# Shaping a minibinder against a Commensalibacter phosphoribohydrolase

The target is cytokinin riboside 5'-monophosphate phosphoribohydrolase from Commensalibacter.

Target sequence: MSTYTHSITVFCGSHLGNHPAYEQAGKDLGIGLVHNNFRLVFGGGNVGIMGTVSNTVLDLNGAVKGIIPKFLQKKEGQHSRVKDLVITEDMHQRKEILYNEADAFLCLPGGIGTFDEFFEILTWKQLHLHTKPIIIINIQNWAEAVCNQLKTIVDEGFADPSMLELFEVIDDIPTTLNRLTELFAK

Starting binder sequence: QAYYFGSDEDRREFNDAIAGRDKRRARRLARRLRRKLRRALANPEGSSPKRREELEFGLDVAEYVLAANQ

A model of the two together, with the target as the first chain:
Amino acid sequence: MSTYTHSITVFCGSHLGNHPAYEQAGKDLGIGLVHNNFRLVFGGGNVGIMGTVSNTVLDLNGAVKGIIPKFLQKKEGQHSRVKDLVITEDMHQRKEILYNEADAFLCLPGGIGTFDEFFEILTWKQLHLHTKPIIIINIQNWAEAVCNQLKTIVDEGFADPSMLELFEVIDDIPTTLNRLTELFAK
Amino acid sequence: QAYYFGSDEDRREFNDAIAGRDKRRARRLARRLRRKLRRALANPEGSSPKRREELEFGLDVAEYVLAANQ
Repeated sequence: MSTYTHSITVFCGSHLGNHPAYEQAGKDLGIGLVHNNFRLVFGGGNVGIMGTVSNTVLDLNGAVKGIIPKFLQKKEGQHSRVKDLVITEDMHQRKEILYNEADAFLCLPGGIGTFDEFFEILTWKQLHLHTKPIIIINIQNWAEAVCNQLKTIVDEGFADPSMLELFEVIDDIPTTLNRLTELFAK
Repeated sequence: QAYYFGSDEDRREFNDAIAGRDKRRARRLARRLRRKLRRALANPEGSSPKRREELEFGLDVAEYVLAANQ
């Protein structure tokens, strides 16, 4: 039975992307989660970066929880190695569990779904619905355009500058997980 | 938490260093394991593709420990 101190919800791509650094980041995160005694909480699929992170944690006998809606079981390749797998009726239920199970949120390289999840938990934090850490892991500057758009939202007067303090941008996995241990220690 | 890096003794020493939060010892052990793994990967004989993947994964773990315990 795997033990853990905190649960980390990871949003990431269902594809591997076009640079080996993306897949390597998934491996590094899986290693780092186990090294720090954190449970992985994720979308429950076995494709792309999502598969890389989850398989790495499982290969190291770490703790994993997956949440996948019925309509995505085939498209995201329901992960047969994940023992703690919740199958939901829809995306609303999936997101609710993904968010509620978390002590912190990490964004690895991914697509529209990754940023959908990021913007939702950022909005909830701005609305004071949670106080959990949010970190974008900016491998290869994959998220730079979105970070610049968030600055533009502030510059154009649609948000207070304090919105940019609701999340952190960190460039590598070891630094990110060391930062999380600092935040959890407070 | 436990990492597999070869012998049972190597794994035990590594886990003890992590449990004791001894960064210098963890770095030293990770460097030793990295050296062993690099040597094994440099030897083309006797390694199946699956075994080479296991060695490369072990190298990934050693490199993470070195980066995290600077």

All structures and effects on binding described here are computed predictions, not measurements.

## Helices 1 and 3 around target I31 and H35

Round 1 makes two binder mutations, I18L in helix 1 and Y64L in helix 3. I18 rests against target H35, while Y64 covers target I31, G32, H35 and P174 and hydrogen-bonds to N36. The variant ranks far worse than the starting design, which remains the baseline. No reliable binding position emerges, perhaps because leucine cannot replace the broad, flat tyrosine ring, though I18L may contribute.

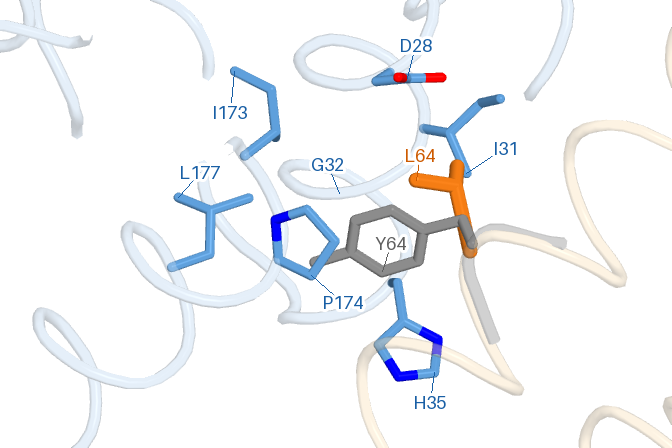
Y64L overlaid on the baseline pose near target I31, G32, H35 and P174, with the old side chain gray, the new one orange and target residues blue. These views use one predicted model apiece and draw its polar contacts as dashes; some don't hold up in repeat predictions, and the text doesn't count them.

Round 2 tries D60P and A68Q in helix 3. Binder D60 grazes target Q24, K27 and I31, and the backbone of A68 hydrogen-bonds to target N178. The pair comes out far behind in the prediction, with no dependable placement. Proline tends to disrupt helices, and glutamine may crowd a close backbone contact.

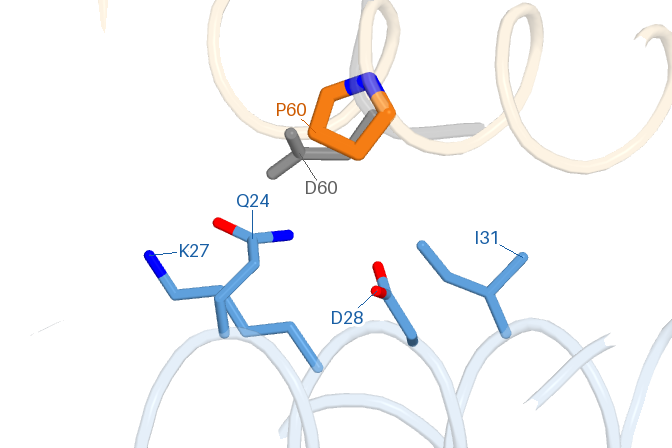
D60P overlaid on the baseline pose near target Q24, K27, D28 and I31.

Round 3 introduces A17V at a helix 1 position with no consistent target contact. It ranks far better and becomes the baseline. V17 only brushes target H35, but binder F14 and I18 now pack against target L60, and the I18 backbone hydrogen-bonds to H35. Y64 loses its bond to target N36. The larger side chain probably acts indirectly, adjusting how helix 1 settles against the target.

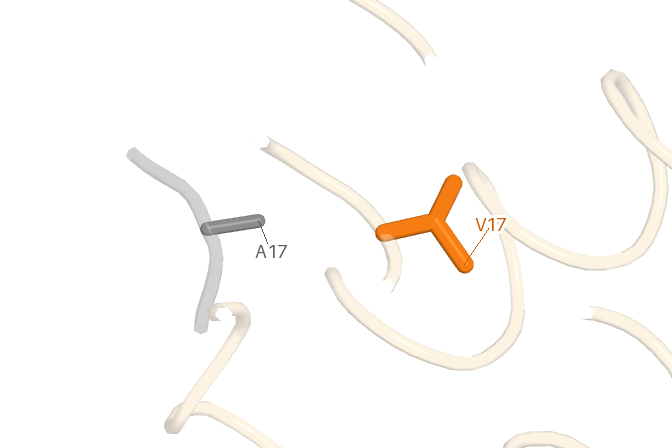
A17V with the old binder overlaid on the new pose and no target residue close enough to draw.

## The middle of helix 3

Round 4 combines D60E and V61I. Binder D60 skims target Q24, K27 and I31, and V61 packs against I31. This is a far poorer predicted binder. Both new residues keep those contacts, while binder I18 loses target L60. Added bulk might nudge helix 1 away, but the local contacts do not explain so large a drop.

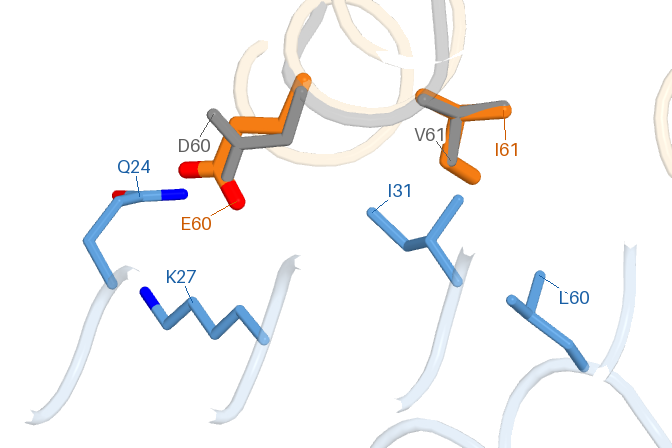
D60E and V61I beside target Q24, K27, I31 and L60.

Round 5 pairs R21L, at a loop position currently without a stable target contact, with D60N, beside target Q24, K27 and I31. The variant underperforms in silico. L21 finds no partner and N60 keeps the same light contacts, leaving the cause unclear. Losing a negative charge near target K27 is one possibility.

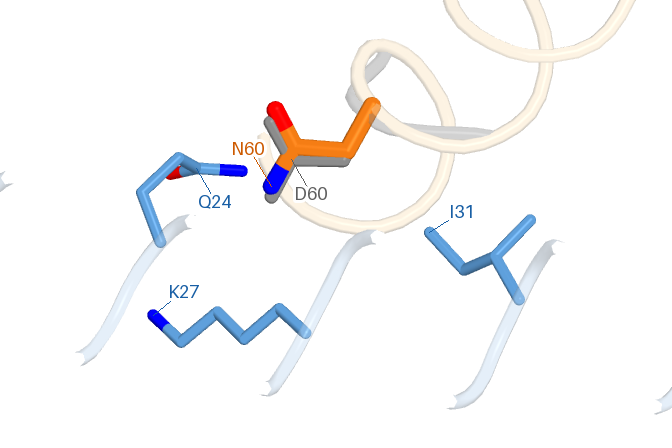
D60N beside target Q24, K27 and I31.

## The N-terminal loop and the surface around target G32 and P174

Round 6 makes A2K and Y64G. Binder A2 lies against target D59, and Y64 spans target I31, G32, H35, I173 and P174. The combination is predicted to weaken binding greatly, and the binder's position becomes uncertain. Glycine removes the whole packing side chain and favors a helix less, making it the likelier cause.

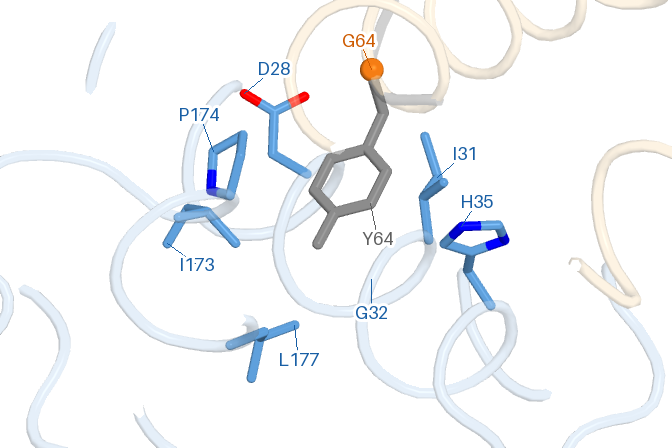
Y64G overlaid on the baseline pose near target I31, G32, H35 and P174.

In round 7, Y64V replaces the same ring, and A67W replaces an alanine resting on target P174. The design ranks far worse, without a credible docked arrangement. Valine probably cannot span the tyrosine's surface, and tryptophan may be too large where a methyl group fits.

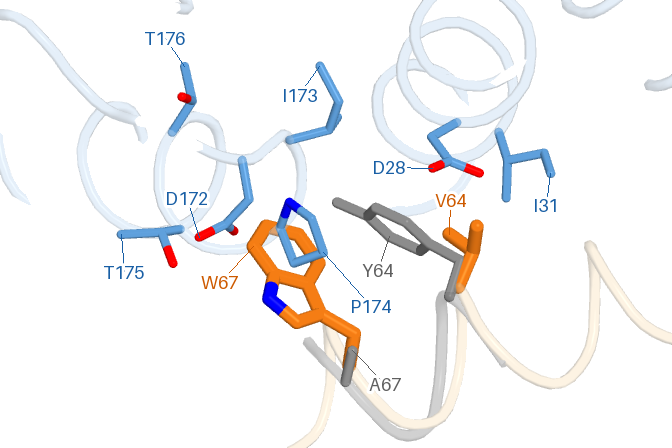
Y64V and A67W overlaid on the baseline pose near target D28, I31, I173 and P174.

Round 8 joins V61I with Y64L, changing two binder residues that share target I31. It falls far behind in the prediction and yields no trustworthy complex. Y64L has now given this result with two different partners, which points toward the missing ring.

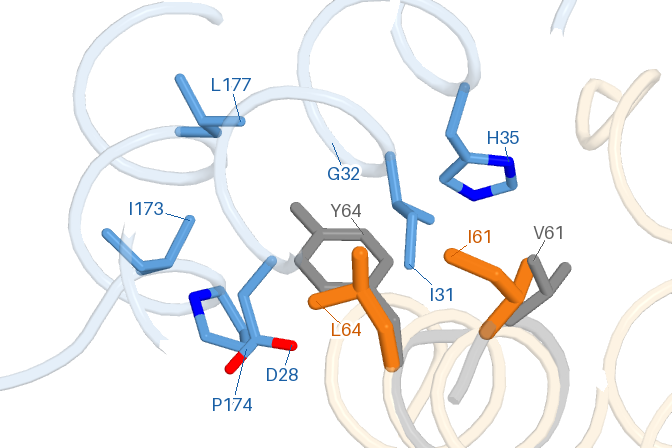
Y64L and V61I overlaid on the baseline pose near target I31, G32, H35 and P174.

Round 9 changes two loop residues with Y3F and G20A. Y3 has no lasting target contact, and G20 lightly touches target H35. The variant outperforms the baseline in silico, so both mutations are carried forward with A17V. F3 makes no stable contact in this model, A20 still grazes H35, and binder I18 stops packing against H35. These contacts do not explain the gain, although alanine may steady the loop by restricting its backbone.

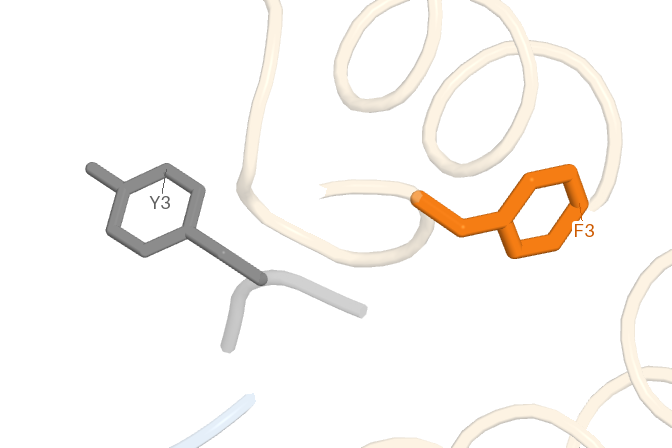
Y3F with the old binder overlaid on the new pose and no target residue within drawing distance.

## The target-facing side of helix 3

Round 10 introduces Y64D and A67R. In this baseline, Y64 covers target D28, I31, G32, H35, I173 and P174, and A67 also meets P174. The result is a far poorer predicted binder. It sits differently, and neither new residue holds a target contact. Charged groups likely suit this largely nonpolar patch poorly, and aspartate may also be repelled by target D28.

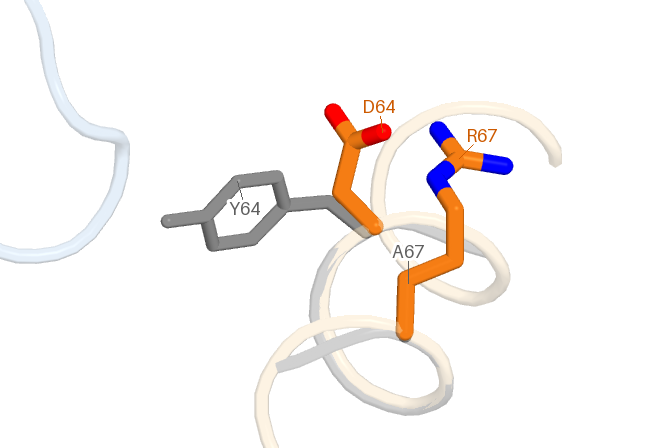
Y64D and A67R with the old binder overlaid on the new pose and no target residue near enough to show.

Round 11 tests Y64S at that patch together with A68R, where the binder backbone bonds to target N178. The pair ranks far worse and cannot be placed reliably. Serine retains a hydroxyl but lacks the ring's reach and surface, which again seem important. Arginine could add crowding.

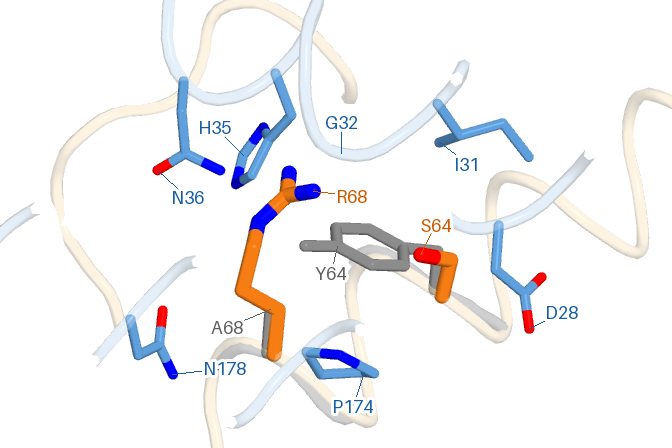
Y64S and A68R overlaid on the baseline pose near target I31, H35, P174 and N178.

Round 12 applies V61A and A68V to residues contacting target I31 and N178, respectively. The variant underperforms by a wide margin in silico, with an uncertain binding position even though Y64 is intact. Alanine may leave a gap over I31, while branched valine may obstruct the backbone's approach to N178.

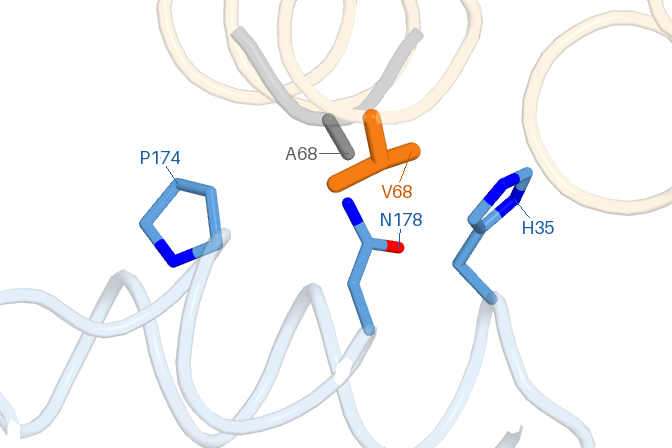
A68V beside target H35, P174 and N178.

Round 13 makes F57W and D60N. Binder F57 lies on target I31, T56 and L60, while D60 brushes target Q24, K27 and I31. Together the mutations are predicted to weaken binding sharply, and no convincing pose results. The drop exceeds that of round 5, which also includes D60N, hinting that tryptophan fits poorly, although the two backgrounds differ.

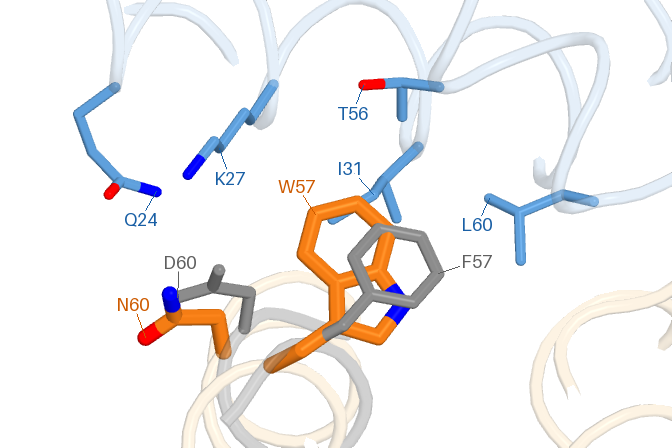
F57W and D60N beside target Q24, K27, I31, T56 and L60.

## The binder loops beside target H35

Round 14 combines N15M and R21G. N15, in helix 1, has no regular target partner, but in the current baseline R21 hydrogen-bonds to the backbone of target H35. The design comes out behind in the prediction. Neither new residue holds a contact, so the lost bond and a more flexible loop are plausible causes.

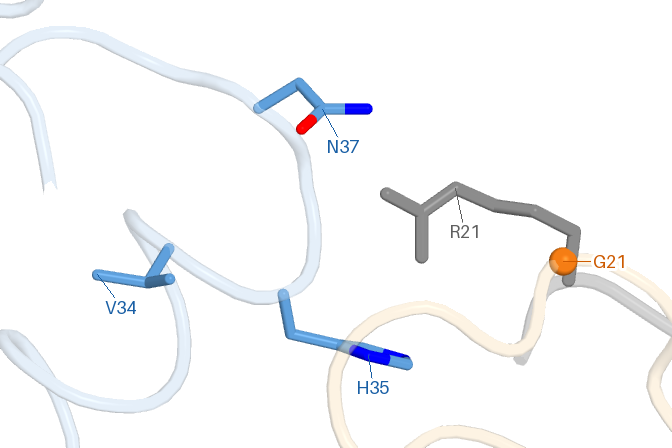
R21G near target V34, H35 and N37.

Round 15 changes that same arginine with R21H and adds V61I over target I31. It ranks about the same, and the baseline stays. H21 gives up the H35 bond and grazes target N37, while I61 keeps I31. Binder I18 gains packing against target V34 and H35, and D60 bonds to target Q24, but F14 loses target L60 and Y64 loses target D28. Gains may offset losses. V61I thus looks tolerable here, casting more suspicion on its partners in rounds 4 and 8.

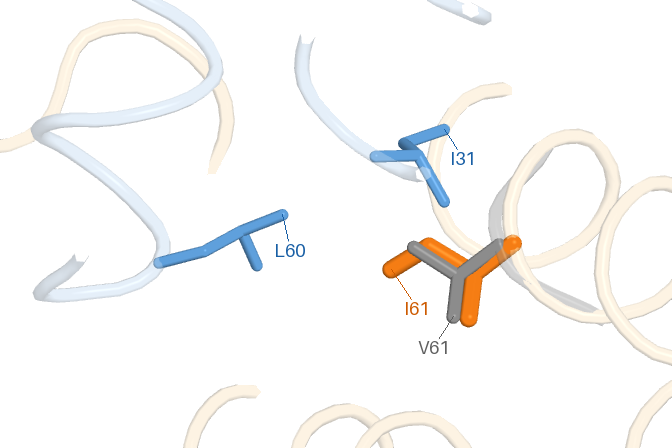
V61I beside target I31 and L60.

Round 16 pairs E9R, at a helix 1 position without a persistent target contact, with R21G, at the residue bonded to target H35. This variant ranks far worse. Neither new residue engages the target, and the binder shifts. F14 and I18 leave target L60, and I18 trades its backbone bond to H35 for packing. The larger drop than in round 14 suggests that the charge reversal adds a cost, perhaps by disturbing helix 1.

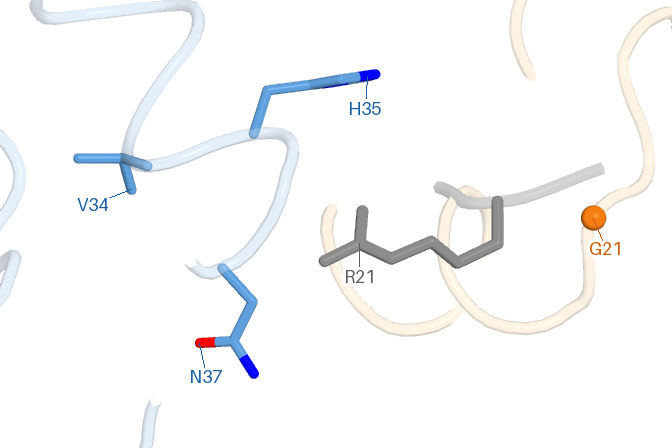
R21G beside target V34, H35 and N37.

Round 17 makes F14V and R21Q. F14, in helix 1, rests on target L60, and R21 bonds to the target H35 backbone. The variant is a better predicted binder and becomes the baseline. Q21 preserves the bond without a charge, and V14 only skims L60. Binder I18 leaves L60 to pack against target I31, V34 and H35. That repacking may explain the gain, but neither mutation can be credited alone.

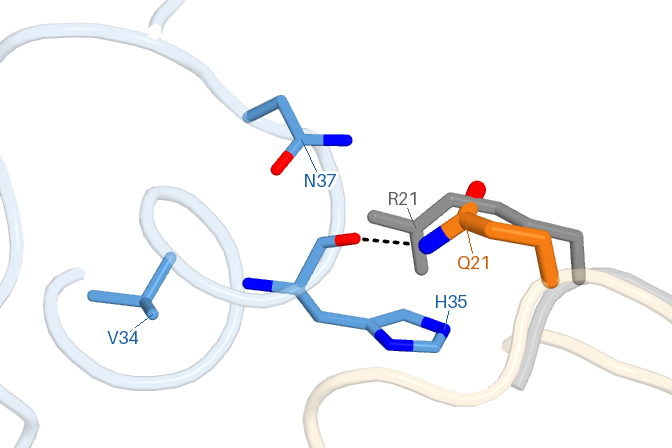
R21Q beside target V34, H35 and N37.

Round 18 tries N69Q in the binder's C-terminal loop, where N69 hydrogen-bonds to target H35. It ranks worse and is not kept. Q69 loses the bond and only brushes H35, probably because the extra methylene carries the amide out of position.

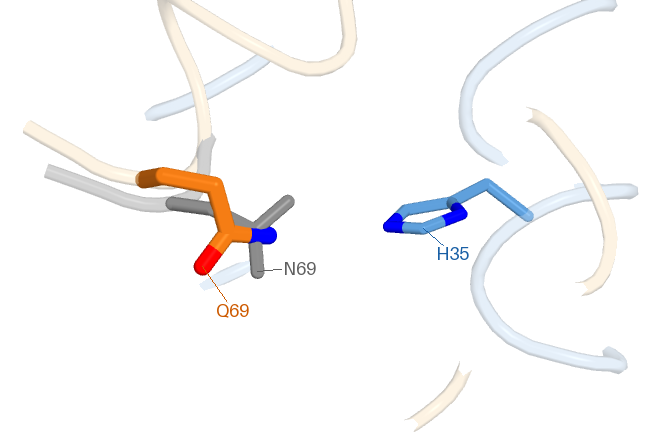
N69Q beside target H35.

## The whole interface

The best design comes from round 17 and carries Y3F, F14V, A17V, G20A and R21Q. It ranks far better than the start, and its interface is predicted with confidence.

Final binder sequence: QAFYFGSDEDRREVNDVIAAQDKRRARRLARRLRRKLRRALANPEGSSPKRREELEFGLDVAEYVLAANQ

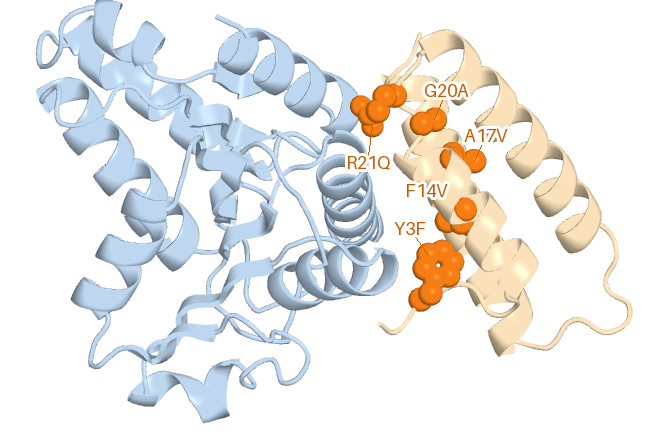
The final complex, with the target pale blue, the binder pale orange and side chains that differ from the start as orange spheres.

The predictions favor a mostly nonpolar face on helix 3. Binder Y64 spans target D28, I31, G32, H35, I173 and P174. Around it, F57 meets target T56 and L60, V61 meets I31, V65 meets H35, A67 meets P174, and the A68 backbone bonds to N178. The apparent preference is for tyrosine at 64, phenylalanine at 57, a medium aliphatic side chain at 61 and small residues at 67 and 68.

Target H35 is the other focus, forming hydrogen bonds with binder Q21, N69 and the I18 backbone. The models favor hydrogen-bonding side chains of suitable length at 21 and 69, with hydrophobic I18 against target I31, V34 and H35 and valine beside it at 17. At the edges, binder F3 and Y4 rest on target L60 and D59, respectively, and binder D60 bonds to target Q24.

The predictions disfavor nonaromatic residues at binder position 64, extra bulk at 57, 67 or 68, replacing D60, glycine at 21 and a longer amide at 69. Only the last of these is tested alone, so the others remain inferences from paired mutations.